Mutating a nanobody against a Myxococcales carboxypeptidase regulatory-like domain

A tryptophan on a beta strand was the landmark of this site, which also held a tyrosine, acidic side chains and a proline-rich loop. The target was a carboxypeptidase regulatory-like domain-containing protein from a Myxococcales bacterium. Every structure and outcome here reflects a computed picture of the interface, and none was measured at the bench.

Target sequence: MHQPLRVVRAWLIGCCVATTLAACTTPVTPILPPLTISTPDVNGDVSITGDADAEAIVFGYNEMRGTGVITTADAVGRYQLVLGADVGDDISVWQRIGTHDGPPRIVTVPGP

Starting nanobody: EVQLVESGGGLVQAGGSLRLSCVASGITLSGKSLAWYRQPPGNERDWVATIFISGTLYADSVKGRFTVSRDNAKNTLYLQMNSLEPEDTATYYCWDYKSDIWGQGTLVTVSS

Folding the sequences together gives this model.
């Protein structure tokens, strides 16, 4: 049912191209596409990289530790998060566009 | 065999409340991240809420009105829905991200 591949939502409804920005249908903030996660480095940190909506806030939350980090995706949507984690920890990763959080993607920290 | 079974759906007047249940078998819900999704008639599934080990995240459309919780002793995930609106009409599903298991869904109809 739920696909691992990114599903691109169609934006091509009578939304706001022409005259004003007054009335758009606000889409739900999408789940992040598949991301890359490293093994922990010598400092115990993992690196998560991927694509988000341009300039979206991207959150990484280590569920096992209750700790998190944030970053802002760049103008082309690239992001990197660095956070402390052990092999086997679950990291929840999601984006916020404006004030609207999207669903998290959950990844497990891989071993070497 | 892993199963998730939703219940508690029904017809309710706008402004009313319902509590949905999702009972798991074949897996233990304690220590897992779980989600509620909903599918309005004729539309795609929309994310509603996620419960982490130590936190919760809600779609903006339900924030402040819906509360997700779990009862580990009963191996059950709950969705408390208050201040229901006709736009909340949908089939509601619970989902376990790691196993990629969905429930069969429970229909909620909110009449105006």
């Amino acid at each position: 049912m739920h696909q691992p591949l990114r599903v691109v939502r169609a934006w091509l409804i009578g939304c706001c191209v022409a005259t004003t920005l007054a009335a758009c249908t606000t889409p739900v903030t999408p789940i992040l596409p598949p991301l890359t996660i490293s093994t922990p480095d010598v400092n115990g940190d993992v690196s998560i990289t991927g694509d988000a909506d341009a300039e979206a806030i991207v959150f990484g939350y280590n569920e096992m530790r209750g700790t998190g980090v944030i970053t802002t995706a760049d103008a082309v949507g690239r992001y990197q998060l660095v956070l402390g984690a052990d092999v086997g920890d679950d990291i929840s990763v999601w984006q916020r566009i404006g004030t609207h959080d999207g669903p998290p993607r959950i990844v497990t920290v891989p071993g070497p | 065999e892993v199963q998730l079974v939703e219940s508690g759906g029904g017809l309710v007047q706008a402004g009313g409340s319902l509590r949905l249940s999702c009972v798991a078998s074949g897996i233990t819900l304690s220590g897992k991240s779980l989600a509620w999704y909903r599918q309005p008639p004729g539309n795609e599934r929309d994310w509603v809420a996620t419960i982490f080990i130590s936190g919760t995240l809600y779609a903006d459309s339900v924030k402040g009105r819906f509360t997700v919780s779990r009862d580990n002793a009963k191996n059950t995930l709950y969705l408390q829905m208050n201040s229901l609106e006709p736009e909340d009409t949908a089939t509601y599903y619970c989902w376990d991200y790691k196993s990629d298991i969905w429930g069969q869904g429970t229909l909620v109809t909110v009449s105006s």

Numbering is sequential along each chain and follows no antibody scheme. In the starting model, the binder's CDR2 lay across target Y61, E63, S92, W94 and P104, while CDR1 reached target E63 and CDR3 met target D90 and I106. The binder's framework residues W47, D60 and K63 engaged the target loop from H100 to P104. Each mutant was made from the working design, meaning the best nanobody so far, and all mutations refer to the binder.

Y58V+D100S scored far below the starting design. Binder Y58 in CDR2 had only grazed target D101, and binder D100 in CDR3 had no steady partner, yet the mutant could not be placed with confidence. The contacts did not explain this result.

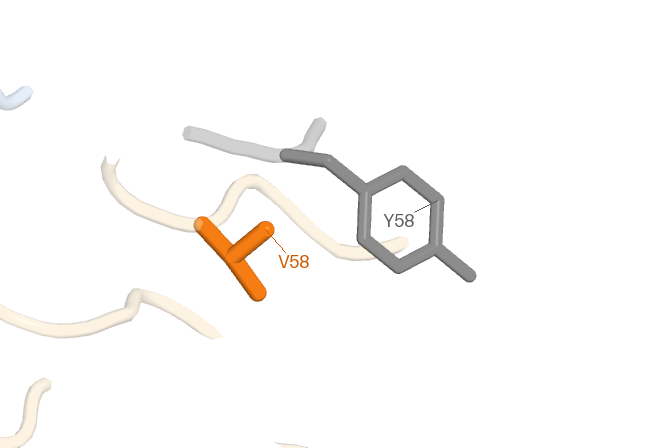
Y58V is shown with the old side chain gray and the new one orange; target residues, blue in the close-ups, are too distant to appear here. Dashes in these pictures mark polar contacts in a single prediction; the text goes by what most predictions agree on, which may be fewer bonds.

Y58H+Y97W ranked about level with the start and was not kept. The histidine gave up the faint contact with target D101. In CDR3, the tryptophan retained the tyrosine's packing against target I106 and also reached target D90 and V107, but the wider contact brought the pair no net gain.

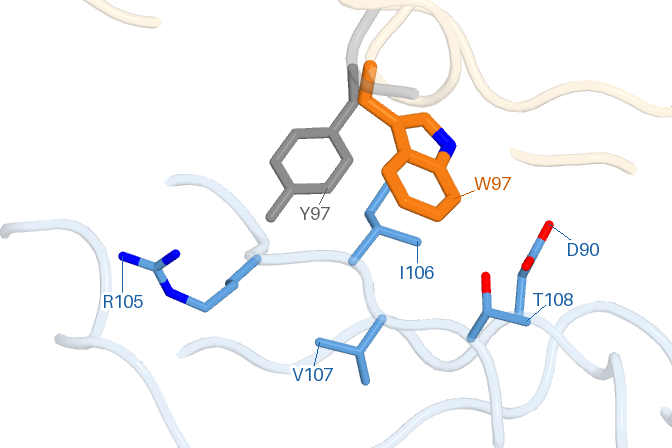
Y97W is shown beside target D90, I106 and V107.

F52Y+S54T ranked far worse. In CDR2, F52 had rested against target S92, W94 and P104, and binder S54 had hydrogen-bonded to target Y61. No reliable pose remained. The added hydroxyl or methyl may have fitted poorly, though the two were not tested separately.

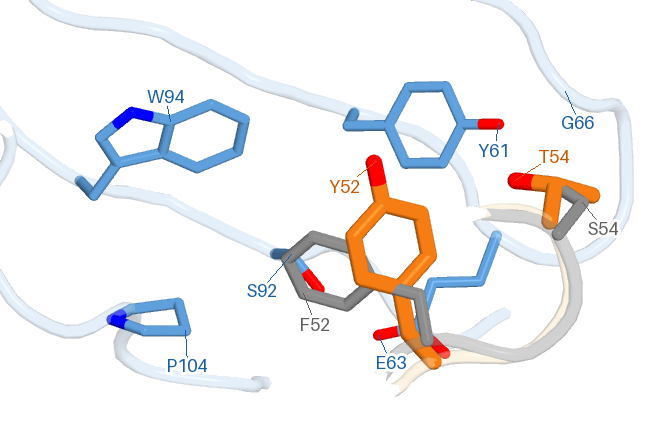
F52Y+S54T is laid onto the earlier pose, near target Y61, S92, W94 and P104.

With S33N+L57N+Y97M, the modelled interaction became much weaker. The mutations altered the CDR1 serine bonded to target E63, the CDR2 leucine lying on target W94, D101 and P104, and the ring against target I106. The new pose was uncertain, but a polar amide was plausibly a poor substitute for leucine beside tryptophan and proline rings.

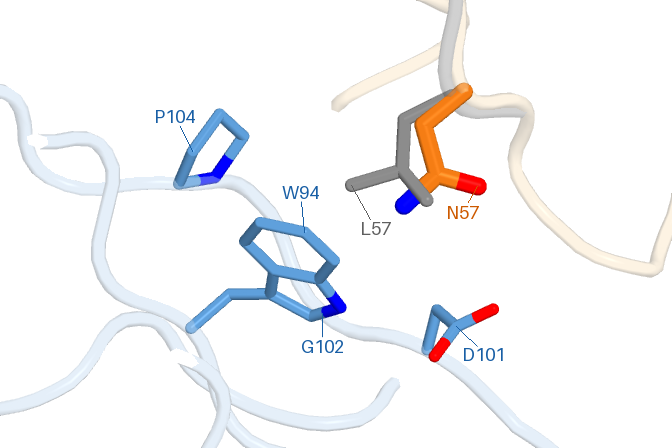
L57N is overlaid on the earlier pose beside target W94, D101 and P104.

S33P+S54R scored below the working design. It replaced the serines that hydrogen-bonded to target E63 and Y61, and no dependable pose emerged. Proline cannot donate a hydrogen bond and restricts the backbone, which may have mattered in CDR1.

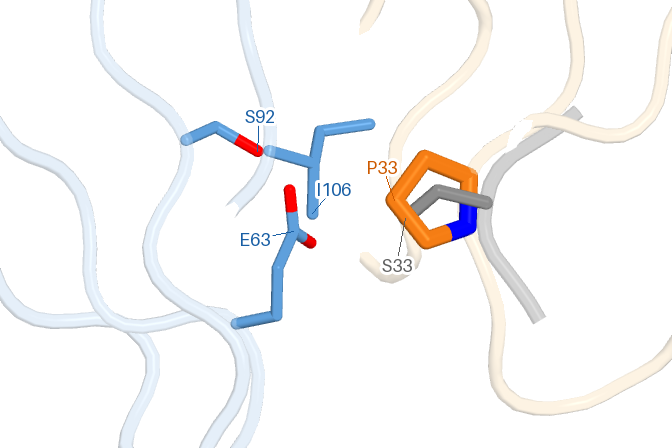
S33P is shown with target E63, S92 and I106.

S33T+F52I+L57D+Y97R was predicted to destabilize the complex greatly. Charged groups replaced side chains that had packed against target W94, P104 and I106, and the new aspartate might have repelled target D101. With four mutations and no trustworthy pose, none could be singled out.

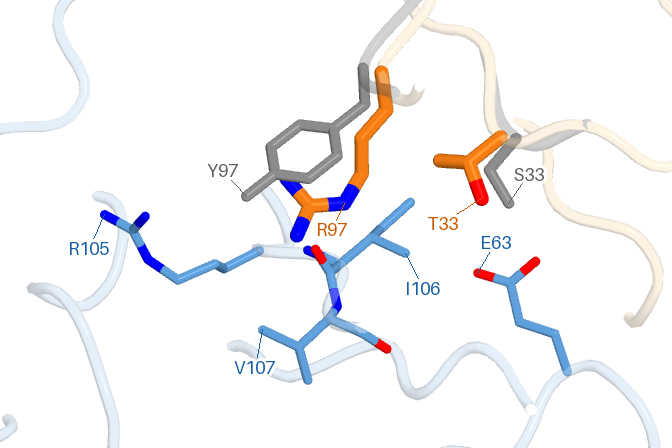
Y97R and S33T are laid onto the earlier pose near target E63, R105 and I106.

S54N+L57F+Y97F ranked far below the working design. The original side chains had bonded to target Y61 and packed against target W94, P104 and I106, whereas the mutant had no convincing placement. Phenylalanine kept binder position 57 hydrophobic, so if that mutation contributed, shape probably mattered as well as polarity.

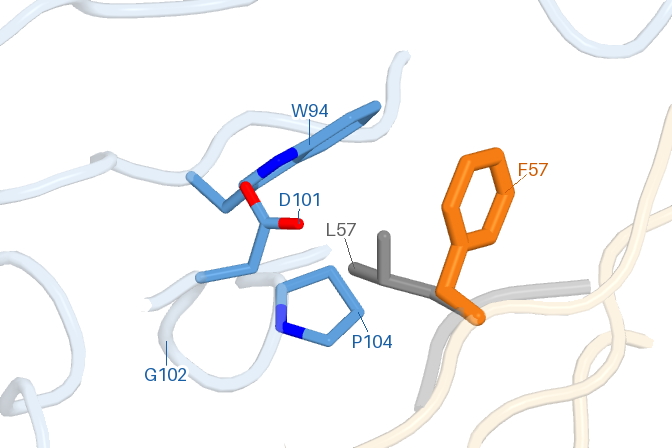
L57F is superimposed on the earlier pose with target W94, D101, G102 and P104.

For S33L+Y58W+K98R, the modelled interaction was far weaker. Leucine could not reproduce the serine's hydrogen bond to target E63. Arginine preserved the charge of the CDR3 lysine but might have disturbed its salt bridge with target D90. The pose was too uncertain to confirm either idea.

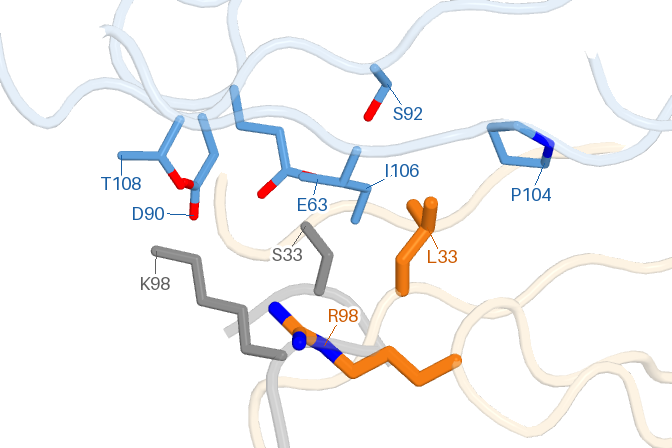
S33L and K98R are shown with target E63, D90, I106 and T108.

F52Y+I53T scored far below the working design. Binder I53 in CDR2 had packed against target E63, and threonine offered less nonpolar surface. This was also the second mutant with tyrosine at position 52 to lack a reliable pose, suggesting, without proving, that a hydroxyl there was unwelcome.

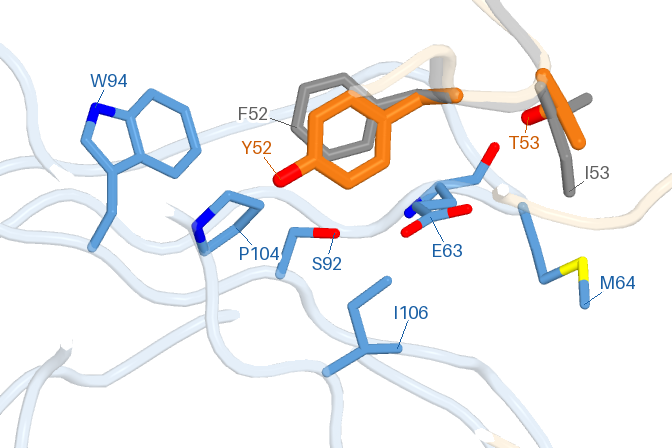
F52Y+I53T is laid onto the earlier pose beside target E63, M64, S92 and W94.

G55F+Y58W scored far above the working design and replaced it. The CDR2 glycine had made no steady contact, while phenylalanine packed against target Y61 and W94. The backbone of binder I53 also gained a hydrogen bond to target E63. Binder W58 only brushed target D101, as the tyrosine had. The new aromatic packing was therefore the likelier explanation, although G55F was never tested alone.

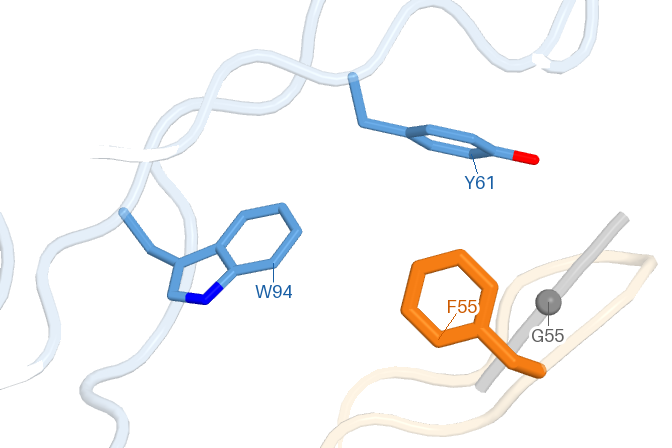
G55F is shown beside target Y61 and W94.

F52R+I53T+F55R ranked far worse than this new working design. Binder F52 had by now been lying against target Y61, E63, S92 and W94, with binder F55 sharing the two aromatic partners. The mutant had no credible pose. Flexible, charged arginines probably made poor replacements for those rings, even with acidic target residues nearby.

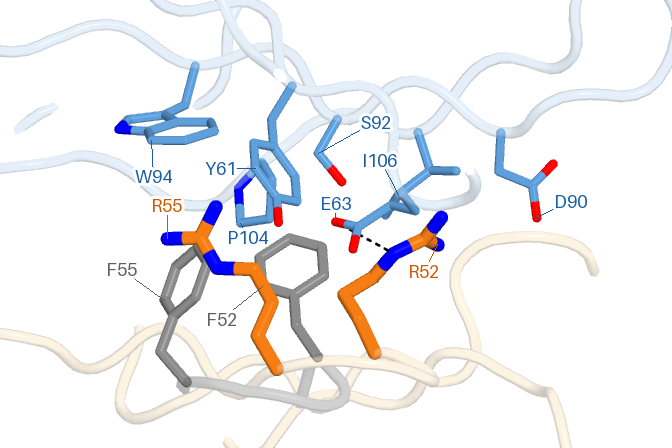
F52R and F55R are shown with target Y61, E63, D90 and W94.

S33Q+F52L+D100E was predicted to stabilize the complex, and all three mutations were carried forward. The longer glutamine traded the serine's hydrogen bond to target E63 for one to target D90, and packed against target I106. Leucine kept contact with target E63 and S92, leaving the aromatic pair to binder F55, so a ring at position 52 was dispensable in this setting. Binder E100 had no steady partner, and binder Y97 lost a hydrogen bond it had acquired to target D90.

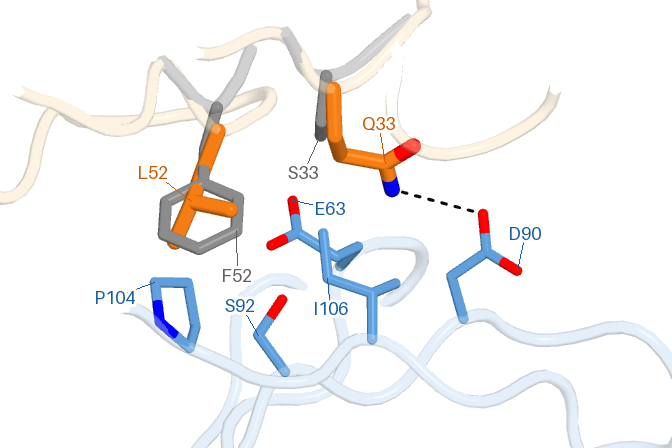
F52L and S33Q are shown near target E63, D90, S92 and I106, with the old binder laid onto the new pose.

Q33N+I53T+L57F+K98Y made the modelled interaction much weaker. Both polar links to target D90 were at stake, since asparagine shortened the hydrogen-bonding side chain and tyrosine removed the salt bridge's positive charge. The side chains packing on target E63 and W94 changed too, and no reliable pose was available to separate these effects.

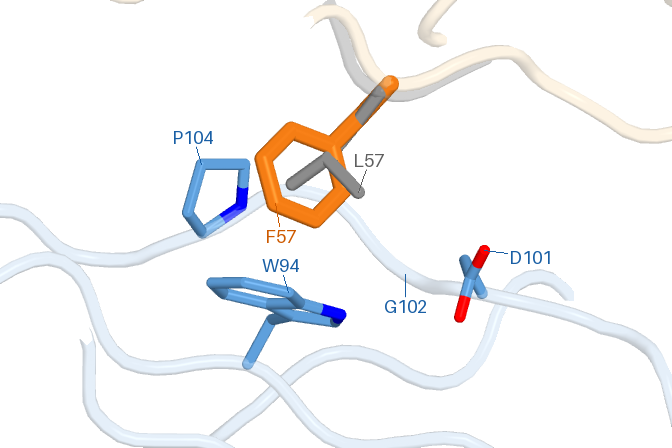
L57F is placed on the earlier pose next to target W94, D101 and P104.

T50F+F55V ranked far worse. Phenylalanine at CDR2 position 50 added target P103 to the existing P104 contact, and binder Y97 gained a hydrogen bond to the backbone of target I106. However, valine at 55 reached target Y61 but not W94, and binder L52 came away from target S92. Extra contact with the prolines apparently could not make up for poorer coverage of the strands, or the bulky ring itself disturbed the fit.

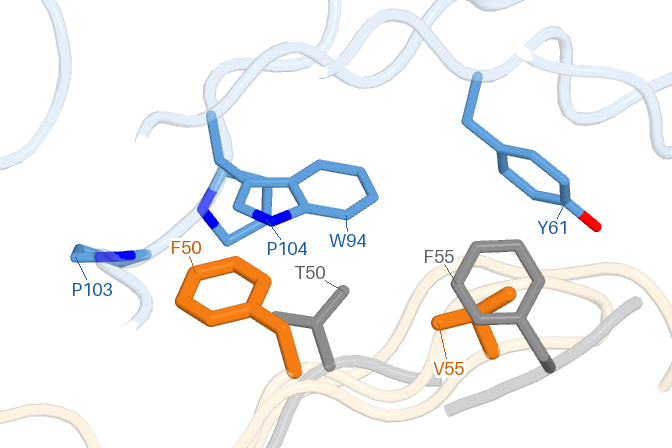
T50F+F55V is shown with target Y61, W94, P103 and P104.

Q33I+L52F+S54Y+Y97L scored below the working design. In a shifted pose, binder F52 added contacts with target Y61 and P104, and binder K98 packed against target D90. But isoleucine merely rested on target E63, tyrosine hardly reached target Y61, and leucine kept only target I106. The side chains they replaced had hydrogen-bonded to target D90, Y61 and the P104 backbone, respectively, and those losses probably outweighed the added packing.

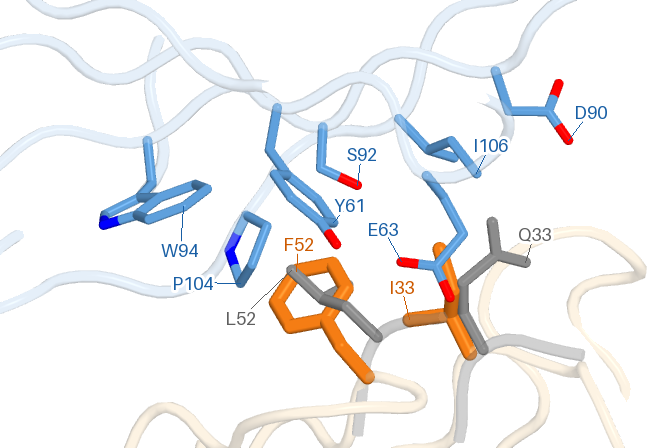
L52F and Q33I are shown among target Y61, E63, D90, S92 and P104.

T50V+I53L+S54R+W95I ranked better and became the working design. The pose shifted, with valine still against target P104. Leucine kept the backbone hydrogen bond to target E63 and extended its packing to target M64. Arginine exchanged the serine's bond to target Y61 for packing on target Y61 and G66, plus hydrogen bonds to the backbone of target E63 and M64, a role suited to its long stem and donor-rich tip. Binder position 95 in CDR3 had no steady contact before or after. Elsewhere, binder Q33 gained a hydrogen bond and packing with target E63, and binder Y97 settled against target P104. No mutation could be credited alone.

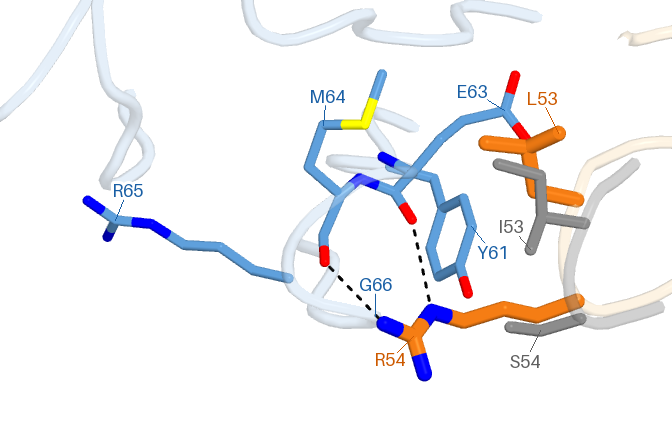
S54R and I53L are shown beside target Y61, E63, M64 and G66, with the old binder laid onto the new pose.

That mutant was the best overall. It carried S33Q+T50V+F52L+I53L+S54R+G55F+Y58W+W95I+D100E, ranked far better than the start and had a confidently predicted interface.

Final nanobody: EVQLVESGGGLVQAGGSLRLSCVASGITLSGKQLAWYRQPPGNERDWVAVILLRFTLWADSVKGRFTVSRDNAKNTLYLQMNSLEPEDTATYYCIDYKSEIWGQGTLVTVSS

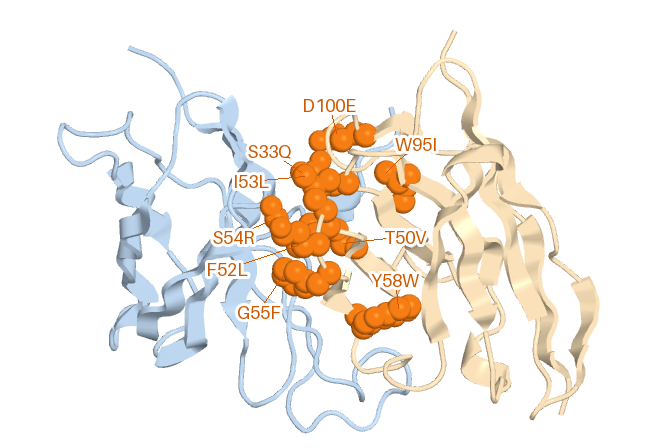
The final complex is shown with the target pale blue, the binder pale orange and the side chains that differ from the start as orange spheres.

Overall, the predictions favored a binder whose CDR2 covered target Y61, W94 and P104 with hydrophobic side chains: phenylalanine at 55, leucine at 57 and a compact residue at 50. Alongside these, they favored nonpolar residues at binder 52 and 53 against target E63, and arginine at binder 54 reaching the backbone of that loop. The preferred partners for target D90 were binder Q33, which also bonded to target E63, and the positively charged binder K98. Binder Y97 supplied packing and a hydrogen bond at target P104, while framework W47 and D60, never varied, held the adjoining target loop.

The predictions disfavored mutants with tyrosine or arginine at binder 52, threonine at 53, valine or arginine at 55, or polar or aromatic replacements at 57, as well as those that gave up hydrogen bonding at 33. Because mutations always came in groups, each of these single-position preferences remained an inference.